Designing a nanobody against the sulfurtransferase subunit TusB

This site on the bacterial sulfurtransferase complex subunit TusB poses a mixed chemical problem. A helical stretch displays greasy side chains, a neighbouring strand has backbone groups available for hydrogen bonding, and charged residues sit nearby. A binder must displace water from this surface while compensating the polar groups it buries.

Target sequence: MEKKMFIMLTKSPYGCEEGKIRISNALAGDVVVFAQDSVYAATNPPGELAELVKSKMSEGIKFYASGPDCMARGVEPKFGIKQIDYPEMVDLIMECQLSY

Starting nanobody: DVQLVESGGGLVQPGGSLRLSCAASGRTFRIFLSGWFRQAPGKAREFVVAIFWNGVTHDAVSLEGRFTISRDNAKNTVYLQINSLRPEDTAVYYCASVLPDPDDGDAVSGPGGYWGQGTLVTVSS

Structure prediction before any mutation:
Amino acid sequence: MEKKMFIMLTKSPYGCEEGKIRISNALAGDVVVFAQDSVYAATNPPGELAELVKSKMSEGIKFYASGPDCMARGVEPKFGIKQIDYPEMVDLIMECQLSY
Amino acid sequence: DVQLVESGGGLVQPGGSLRLSCAASGRTFRIFLSGWFRQAPGKAREFVVAIFWNGVTHDAVSLEGRFTISRDNAKNTVYLQINSLRPEDTAVYYCASVLPDPDDGDAVSGPGGYWGQGTLVTVSS
Repeated sequence: MEKKMFIMLTKSPYGCEEGKIRISNALAGDVVVFAQDSVYAATNPPGELAELVKSKMSEGIKFYASGPDCMARGVEPKFGIKQIDYPEMVDLIMECQLSY
Repeated sequence: DVQLVESGGGLVQPGGSLRLSCAASGRTFRIFLSGWFRQAPGKAREFVVAIFWNGVTHDAVSLEGRFTISRDNAKNTVYLQINSLRPEDTAVYYCASVLPDPDDGDAVSGPGGYWGQGTLVTVSS
């Protein structure tokens, strides 16, 4: 069974490189959720991060944004990134957990 | 490291109720998502119910509300209330901590959650 990692990013893309490193290391089937201040990466990322996200989407990494965090910040995701709520997030977390 | 210890399993009659406990011990640790899973003999482990840090819960639709999760943060303990027990609920029940608290930074999970040793629930007349 192919193992899947669940990766939740929480920090702004403008003050921290850790999120970019985690996205760069993601493998096909992994799940990345932009939460808290990282939702800004889903709508107005620095150019190099935008290209990285697009490249990783084409490789089969799944990207989502926290709907509650987007609403709280007035953010609309781009690149076809879907907003999800807590039930969907639980389902994704459980899918990744059970792959091990 | 966090250690999870389940208790409260046992033999019960159909229609009965049971409350399972999952105590977390070890280093001080805030758990982002806690959940209960179960595994019947010869079957895959399946999801039962989970609770987020903010109190939001999500349960498996097929269980129709017979399974209720609750949490006592002061005791680092999560509970599973099982009502209207049926023979098909016979299984080993596992408590799991799935993700670390994201307030410590980004949260990364794959095999990174913690599982308890499990507690057996047998429903039989």

Every structure and binding verdict here comes from computation rather than experiment. Residues are numbered sequentially along each chain, without an antibody scheme.

At the start, the binder's CDR1 and CDR2 loops and framework aromatics cover the target's helical stretch from Tyr86 to Leu98, while CDR3 runs along the strand. Each mutant is built on the working design, the best binder so far, and compared with it. Mutations carry forward only where stated.

1. A50Y/F52L/W53F alters CDR2, where Phe52 rests on target Tyr86, Met89 and Val90, Ala50 grazes target Val90, and Trp53 has no steady contact. With these mutations in place, predicted binding is weaker than for the working design. No reliable pose emerges. Tyrosine may crowd the space that alanine occupies, but its effect is not isolated.

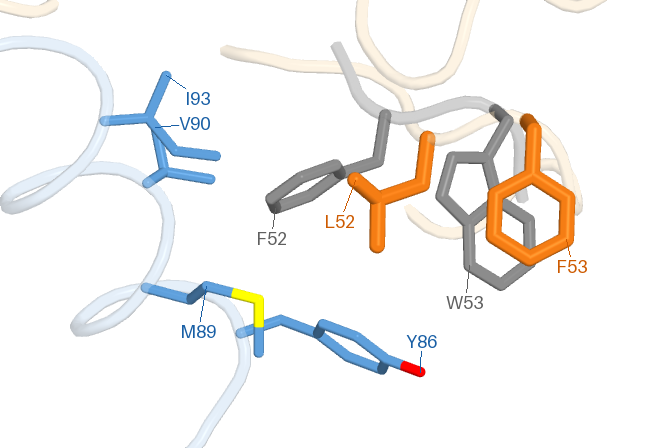
F52L and W53F near target Tyr86, Met89 and Val90, with old side chains gray, new ones orange and target residues blue. Each close-up shows one of several predicted models, with close polar atoms joined by dashes; the text follows the consensus of the predictions, so the two can differ.

2. V98L/L99R/D103S changes CDR3. Val98 lies against target Gln97, while Leu99 and Asp103 have no lasting partner. Relative to the working design, the mutant is predicted to be a poorer binder. Its placement is uncertain, and the lengthened side chain at 98 or the shift in loop charge could be responsible.

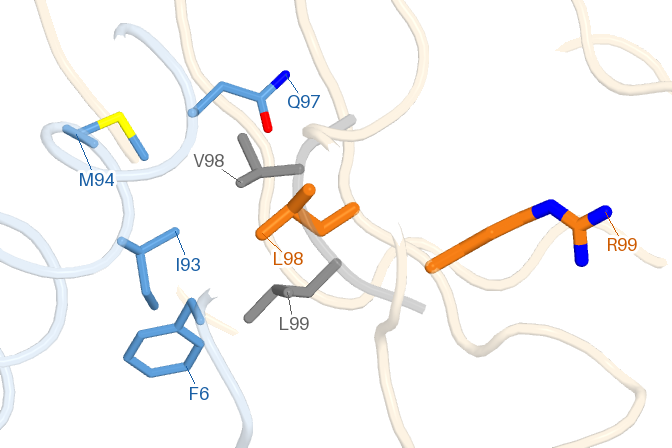
V98L and L99R overlaid on the earlier pose, near target Ile93 and Gln97.

3. F32L/H58D/G110S spans the three loops. Phe32 contacts target Met8, His58 covers target Pro87 and Val90, and Gly110 brushes target Lys4, Met5 and Gln97. Bearing these mutations, the binder is expected to bind less strongly. The model settles on no clear arrangement, though aspartate could be repelled by nearby target Asp91.

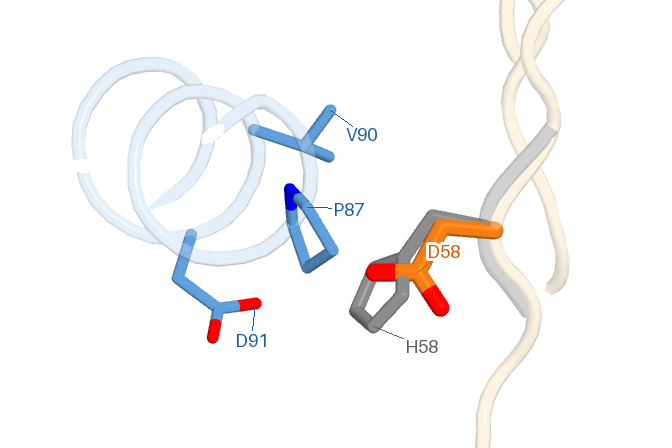
H58D overlaid on the earlier pose, beside target Pro87, Val90 and Asp91.

4. F52L/D106P/P111I replaces Phe52 on the target helix, the unengaged Pro111, and Asp106, which touches target Leu9, hydrogen-bonds to Thr10 and forms a salt bridge with Arg22. The computed verdict is an impaired binder, with no dependable pose. Proline has neither a charge nor a backbone NH, so lost polar bonding is a plausible cause.

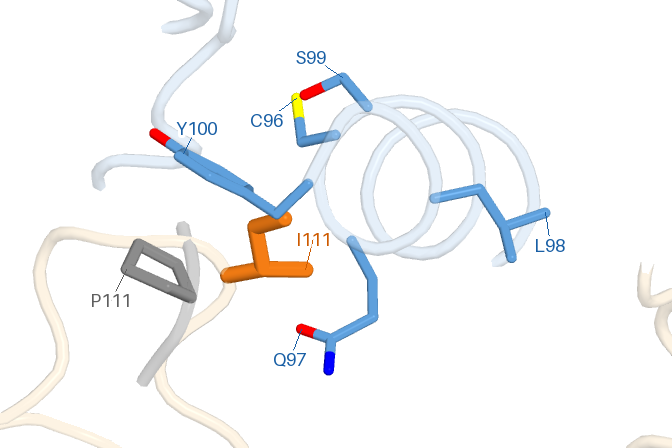
P111I overlaid on the earlier pose, near target Cys96, Gln97 and Tyr100.

5. L33H/P102Q/S109G affects CDR1 and CDR3. Leu33 sits against target Ile93, Pro102 makes no steady contact, and Ser109 hydrogen-bonds to the target's Phe6 backbone and Gln97. With these mutations in place, modelled binding is far weaker. The geometry is unresolved, but a polar ring on a greasy patch and a more flexible CDR3 could both be costly.

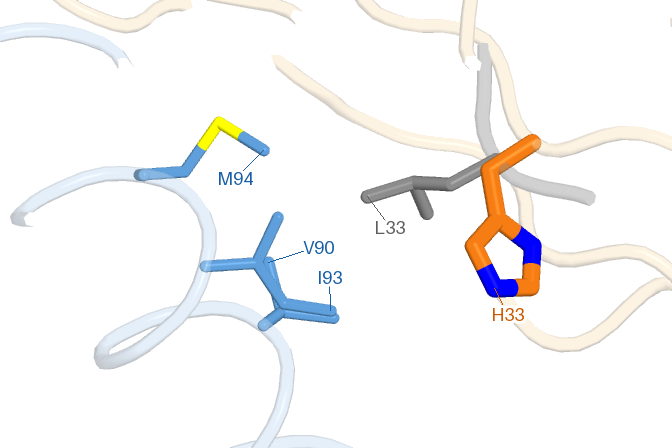
L33H overlaid on the earlier pose, among target Val90, Ile93 and Met94.

6. A107E/P111E/G113R puts charges into CDR3. Ala107 pairs backbones with target Met8, Pro111 has no regular partner, and Gly113 skims target Gln97. Relative to the working design, this makes a poorer predicted binder. With no trustworthy pose, contacts cannot explain the loss.

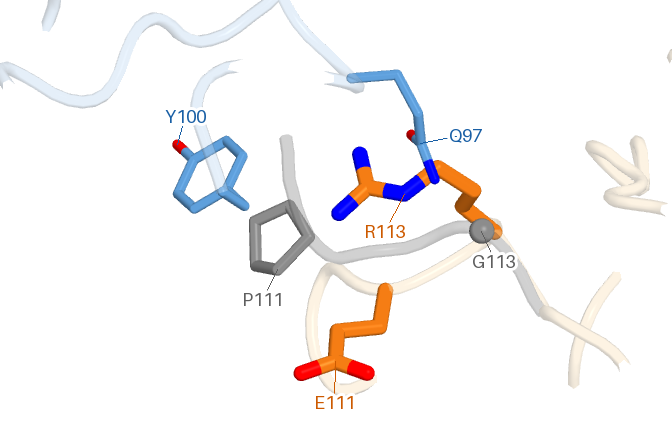
P111E and G113R overlaid on the earlier pose, near target Gln97 and Tyr100.

7. L33R changes only the CDR1 leucine that meets target Ile93. Bearing this mutation, the binder is predicted to bind far less strongly, and it cannot be placed reliably. Burying a charge among nonpolar side chains is expensive, which suggests that this position needs a hydrophobic residue.

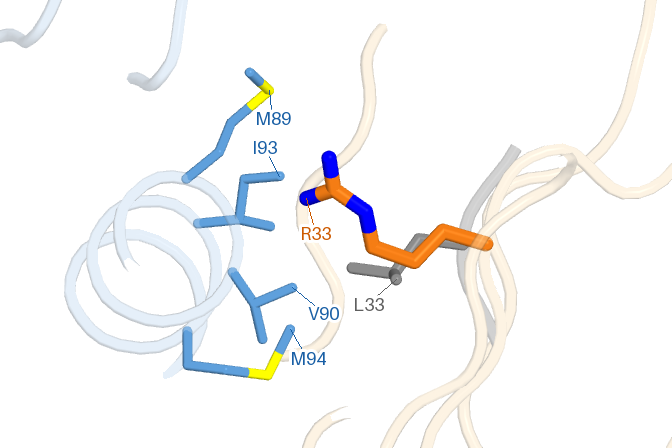
L33R overlaid on the earlier pose, facing target Val90, Ile93 and Met94.

8. L33I exchanges the same leucine, on target Ile93, for its isomer. The computed verdict is an equivalent binder, and Leu33 stays. Isoleucine keeps target Ile93 and also reaches Met8, so greasy character seems to matter more here than exact branching.

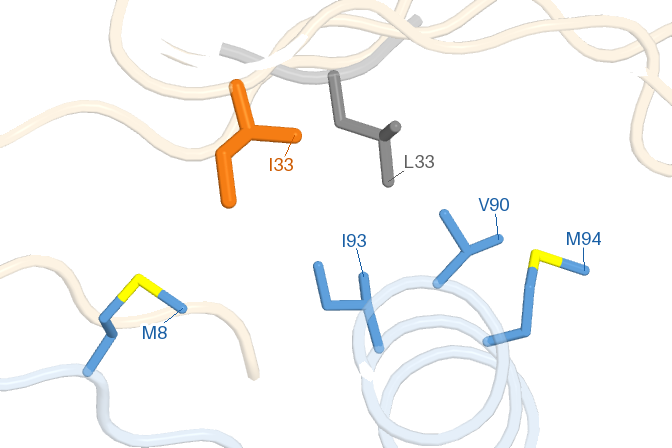
L33I with target Met8, Val90, Ile93 and Met94.

9. F52L/G105D/S109T alters Phe52, on target Tyr86, Met89 and Val90; Gly105, which grazes target Thr10 and Lys11; and Ser109, bonded to target Phe6 and Gln97. With these mutations in place, predicted binding is far stronger, and the mutant becomes the working design. Leu52 keeps target Tyr86 and Val90, Asp105 has no steady contact, and Thr109 hydrogen-bonds to target Arg22. Binder Leu33 gains target Val90, and the binder's Gly112 backbone bonds to target Gln97. CDR3 may be better seated, but no single mutation can take the credit, and F52L also occurs in two weaker mutants.

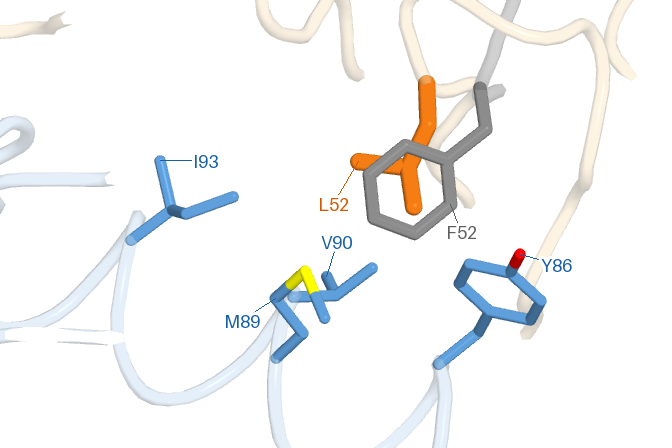
F52L against target Tyr86, Met89 and Val90.

10. V108I/G110N/P111E changes CDR3, where Val108 now leans on target Gln97, Gly110 brushes target Met5 and Gln97, and Pro111 skims target Lys3 and Gln97. Relative to the working design, the mutant is a better predicted binder and is kept. The pose shifts. Ile108 pairs backbones with target Met8, and Glu111 touches target Met5. Asn110 pairs with target Phe6, bonds through its side chain to the target's Phe6 and Cys96 backbones, and meets Tyr100. Sheet-like pairing along the strand probably contributes, since it satisfies polar groups stripped of water.

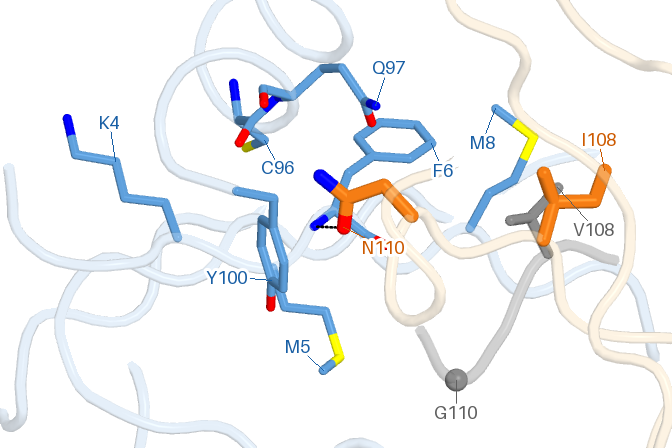
G110N and V108I near target Phe6, Met8 and Cys96, with the old binder overlaid on the new pose.

11. A107V enlarges a CDR3 alanine that now rests on target Arg22. Bearing this mutation, the binder is expected to bind more strongly, and Val107 joins the working design. It contacts target Leu9 as well as Arg22, although binder Thr109 loses target Ile7. Valine likely fills spare room, and its preference for extended backbones may suit the strand pairing.

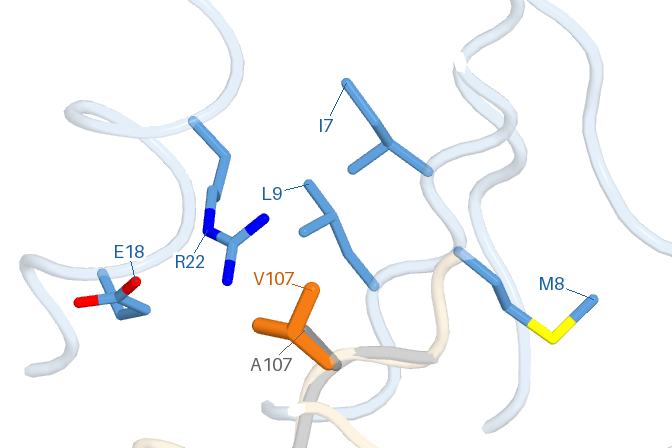
A107V beside target Leu9, Glu18 and Arg22.

12. N54P replaces a CDR2 asparagine that by now only grazes target Tyr86. The computed verdict is a severely impaired binder. Pro54 has no steady contact, and the contacts gained elsewhere do not explain the drop. Asparagine can adopt backbone angles forbidden to proline, so the loop may be strained.

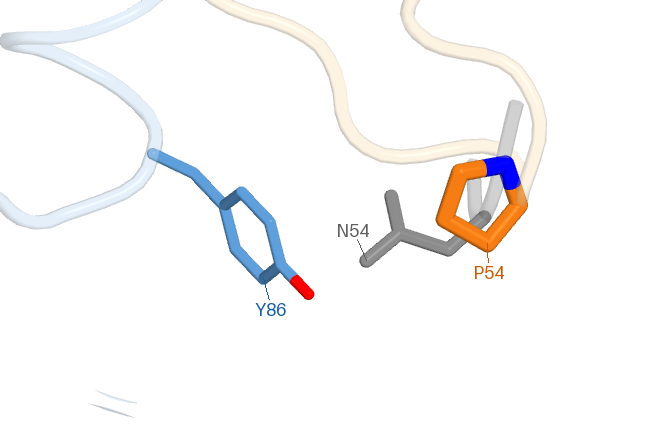
N54P next to target Tyr86.

13. F32P/L52F/N110D alters Phe32, now on target Met8, Met89 and Ile93; Leu52, on target Tyr86 and Val90; and Asn110, bonded to target Phe6 and Cys96. With these mutations in place, predicted binding is far weaker, and no convincing pose appears. Losing the ring at 32 may hurt, as may aspartate's inability to donate side-chain hydrogen bonds to backbone carbonyls.

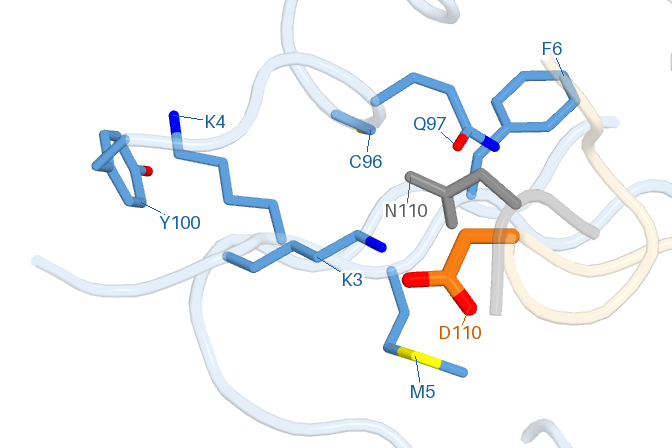
N110D near target Phe6, Cys96 and Tyr100.

14. D104W/D106Y/E111Q changes three CDR3 acids. Asp104 lies against the like-charged target Glu18, Asp106 pairs backbones with target Thr10 and forms a salt bridge with Lys11, and Glu111 touches target Met5 and bridges to Arg22. Relative to the working design, this makes a far poorer predicted binder. The Trp104 backbone bonds to target Thr10, Tyr106 turns to target Glu18 and Arg22, and Gln111 disengages. The lost salt bridges probably outweigh any relief of repulsion.

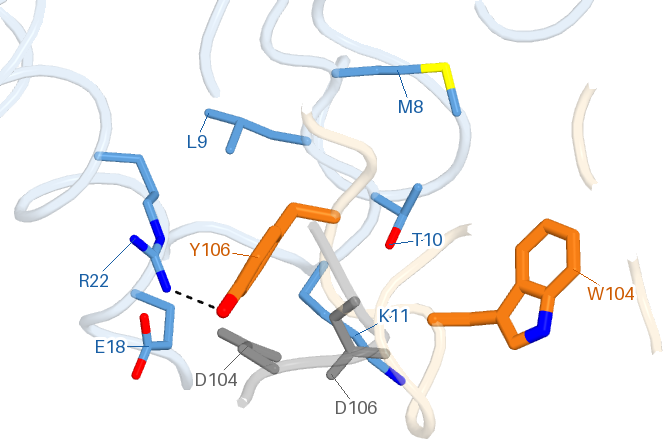
D106Y and D104W among target Thr10, Lys11, Glu18 and Arg22.

15. F32E/D106Q/G113I replaces Phe32, on target Met8, Met89 and Ile93; Asp106, bound to target Thr10 and Lys11; and Gly113, which brushes target Gln97 and Tyr100. Bearing these mutations, the binder is modelled as binding far less strongly. Glu32 has no steady contact, Gln106 keeps the backbone bonds without the salt bridge, and Ile113 meets target Gln97 while the framework loses contacts with target Gln97 and Leu98. Lost packing and lost charge pairing may both count.

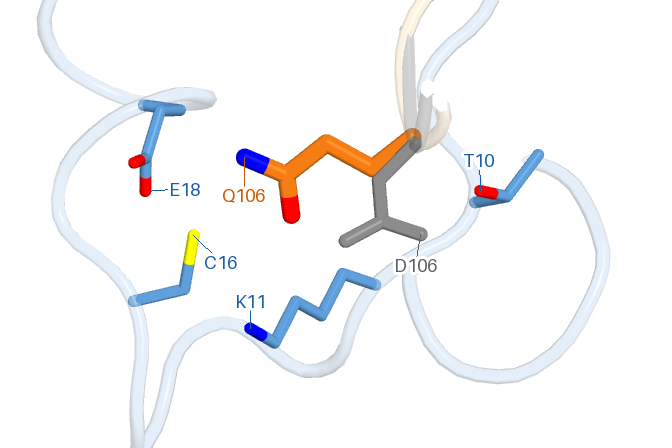
D106Q with target Thr10, Lys11 and Cys16.

16. I108L moves the branch point of the CDR3 residue that lies on target Met8 and pairs with its backbone. The computed verdict is a greatly impaired binder. Leu108 keeps both interactions and adds target Thr10, while binder Ala96 loses target Gln97, so contacts hardly explain the size of the loss. Branching at the beta carbon, shared by isoleucine and the original valine, may steady the extended backbone.

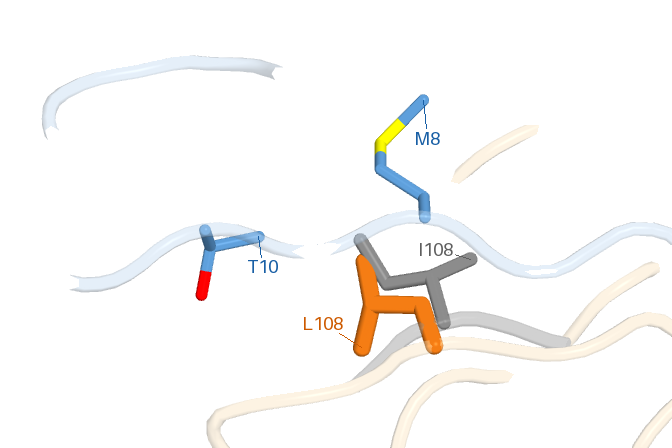
I108L beside target Met8 and Thr10.

17. L52M/V98I/N110S changes Leu52, on target Tyr86 and Val90; Val98, now on target Ile93; and Asn110, which links target Phe6 and Cys96. With these mutations in place, expected binding is weaker. Met52 keeps the same partners, Ile98 moves to target Gln97, and Ser110 holds target Phe6 but loses Cys96. Binder Glu111 also loses its salt bridge. Serine may be too short to link both target segments.

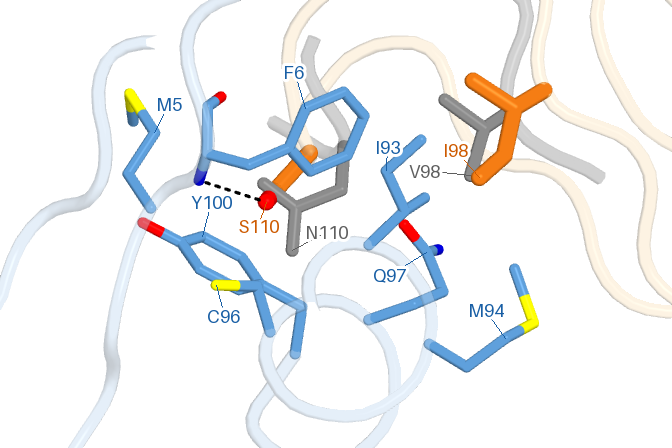
N110S and V98I near target Phe6, Ile93, Cys96 and Gln97.

18. F32L/L52D/E111G alters Phe32, on target Met8, Met89 and Ile93; Leu52, on target Tyr86 and Val90; and Glu111, partnered with target Met5 and Arg22. Relative to the working design, the mutant is a far poorer predicted binder, of uncertain orientation. A charge on the greasy helix, reduced packing and a missing salt bridge are all plausible causes.

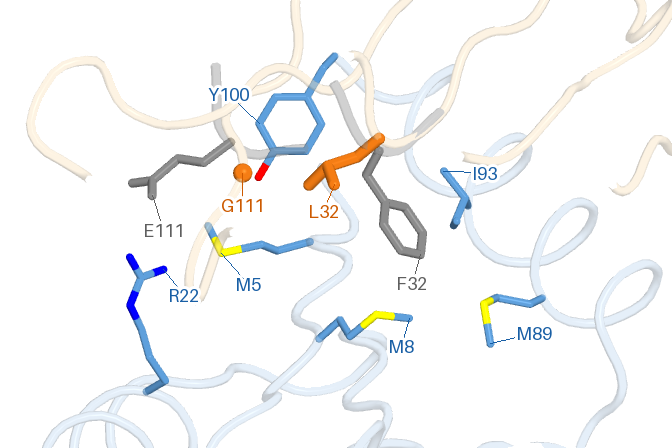
E111G and F32L overlaid on the earlier pose, near target Met5, Met8, Arg22 and Ile93.

19. H58G/I108V/N110V replaces His58, which covers target Pro87 and Val90 and hydrogen-bonds to Asp91, along with Ile108, on target Met8, and Asn110, bonded to target Phe6 and Cys96. Bearing these mutations, the binder is predicted to bind far less strongly. Both valines keep their backbone pairing, but Gly58 loses touch with the target and Val110 lacks asparagine's side-chain bonds. Strand pairing alone therefore appears insufficient.

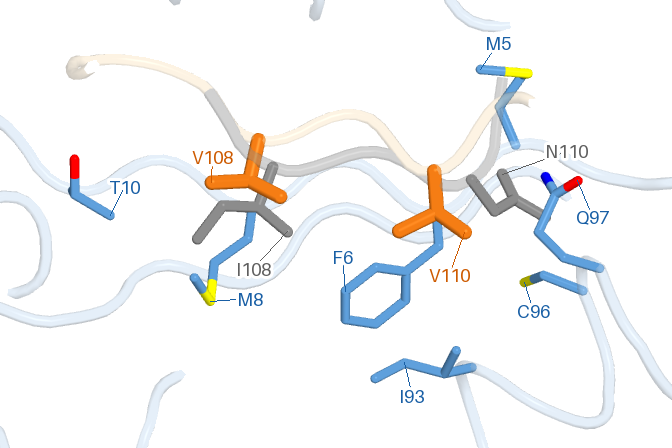
N110V and I108V along target Phe6, Met8, Cys96 and Gln97.

The best design overall is mutant 11, carrying F52L/G105D/A107V/V108I/S109T/G110N/P111E. It is predicted to bind far more strongly than the starting nanobody, and its interface is modelled with confidence.

Final sequence: DVQLVESGGGLVQPGGSLRLSCAASGRTFRIFLSGWFRQAPGKAREFVVAILWNGVTHDAVSLEGRFTISRDNAKNTVYLQINSLRPEDTAVYYCASVLPDPDDDDVITNEGGYWGQGTLVTVSS

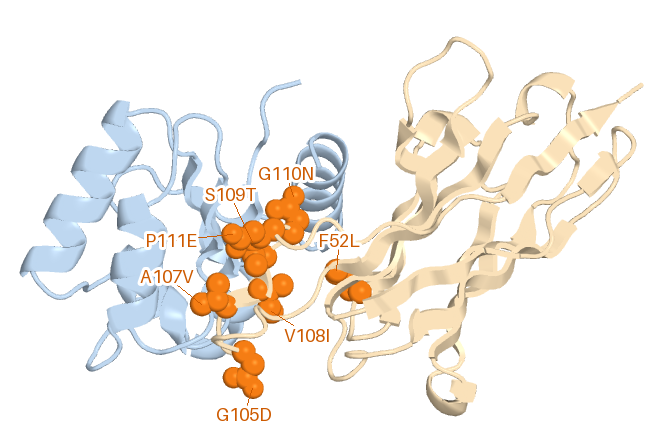
The final complex, with the target pale blue, the binder pale orange and side chains that differ from the start as orange spheres.

Over the target's helical stretch, the predictions favor a hydrophobic cover. Binder Phe32 spans target Met8, Met89 and Ile93, leucine or isoleucine suits position 33, and Leu52 meets target Tyr86 and Val90. Binder His58 adds packing and a bond to target Asp91, while framework Phe37, Phe47 and Trp115 extend the surface.

Along the target strand, they favor a CDR3 that pairs backbones through positions 106, 108 and 110. Single mutations support valine over alanine at 107 and isoleucine over leucine at 108. Combined mutations suggest, less firmly, an amide at 110 to link target Phe6 and Cys96, and acids at 106 and 111 to meet target Lys11 and Arg22.

The predictions disfavor arginine at binder position 33, proline at 54 and leucine at 108, and probably also acids at 32 or 52 and the removal of His58. A promising binder keeps charges off the greasy patch and places its acids opposite the target's basic residues.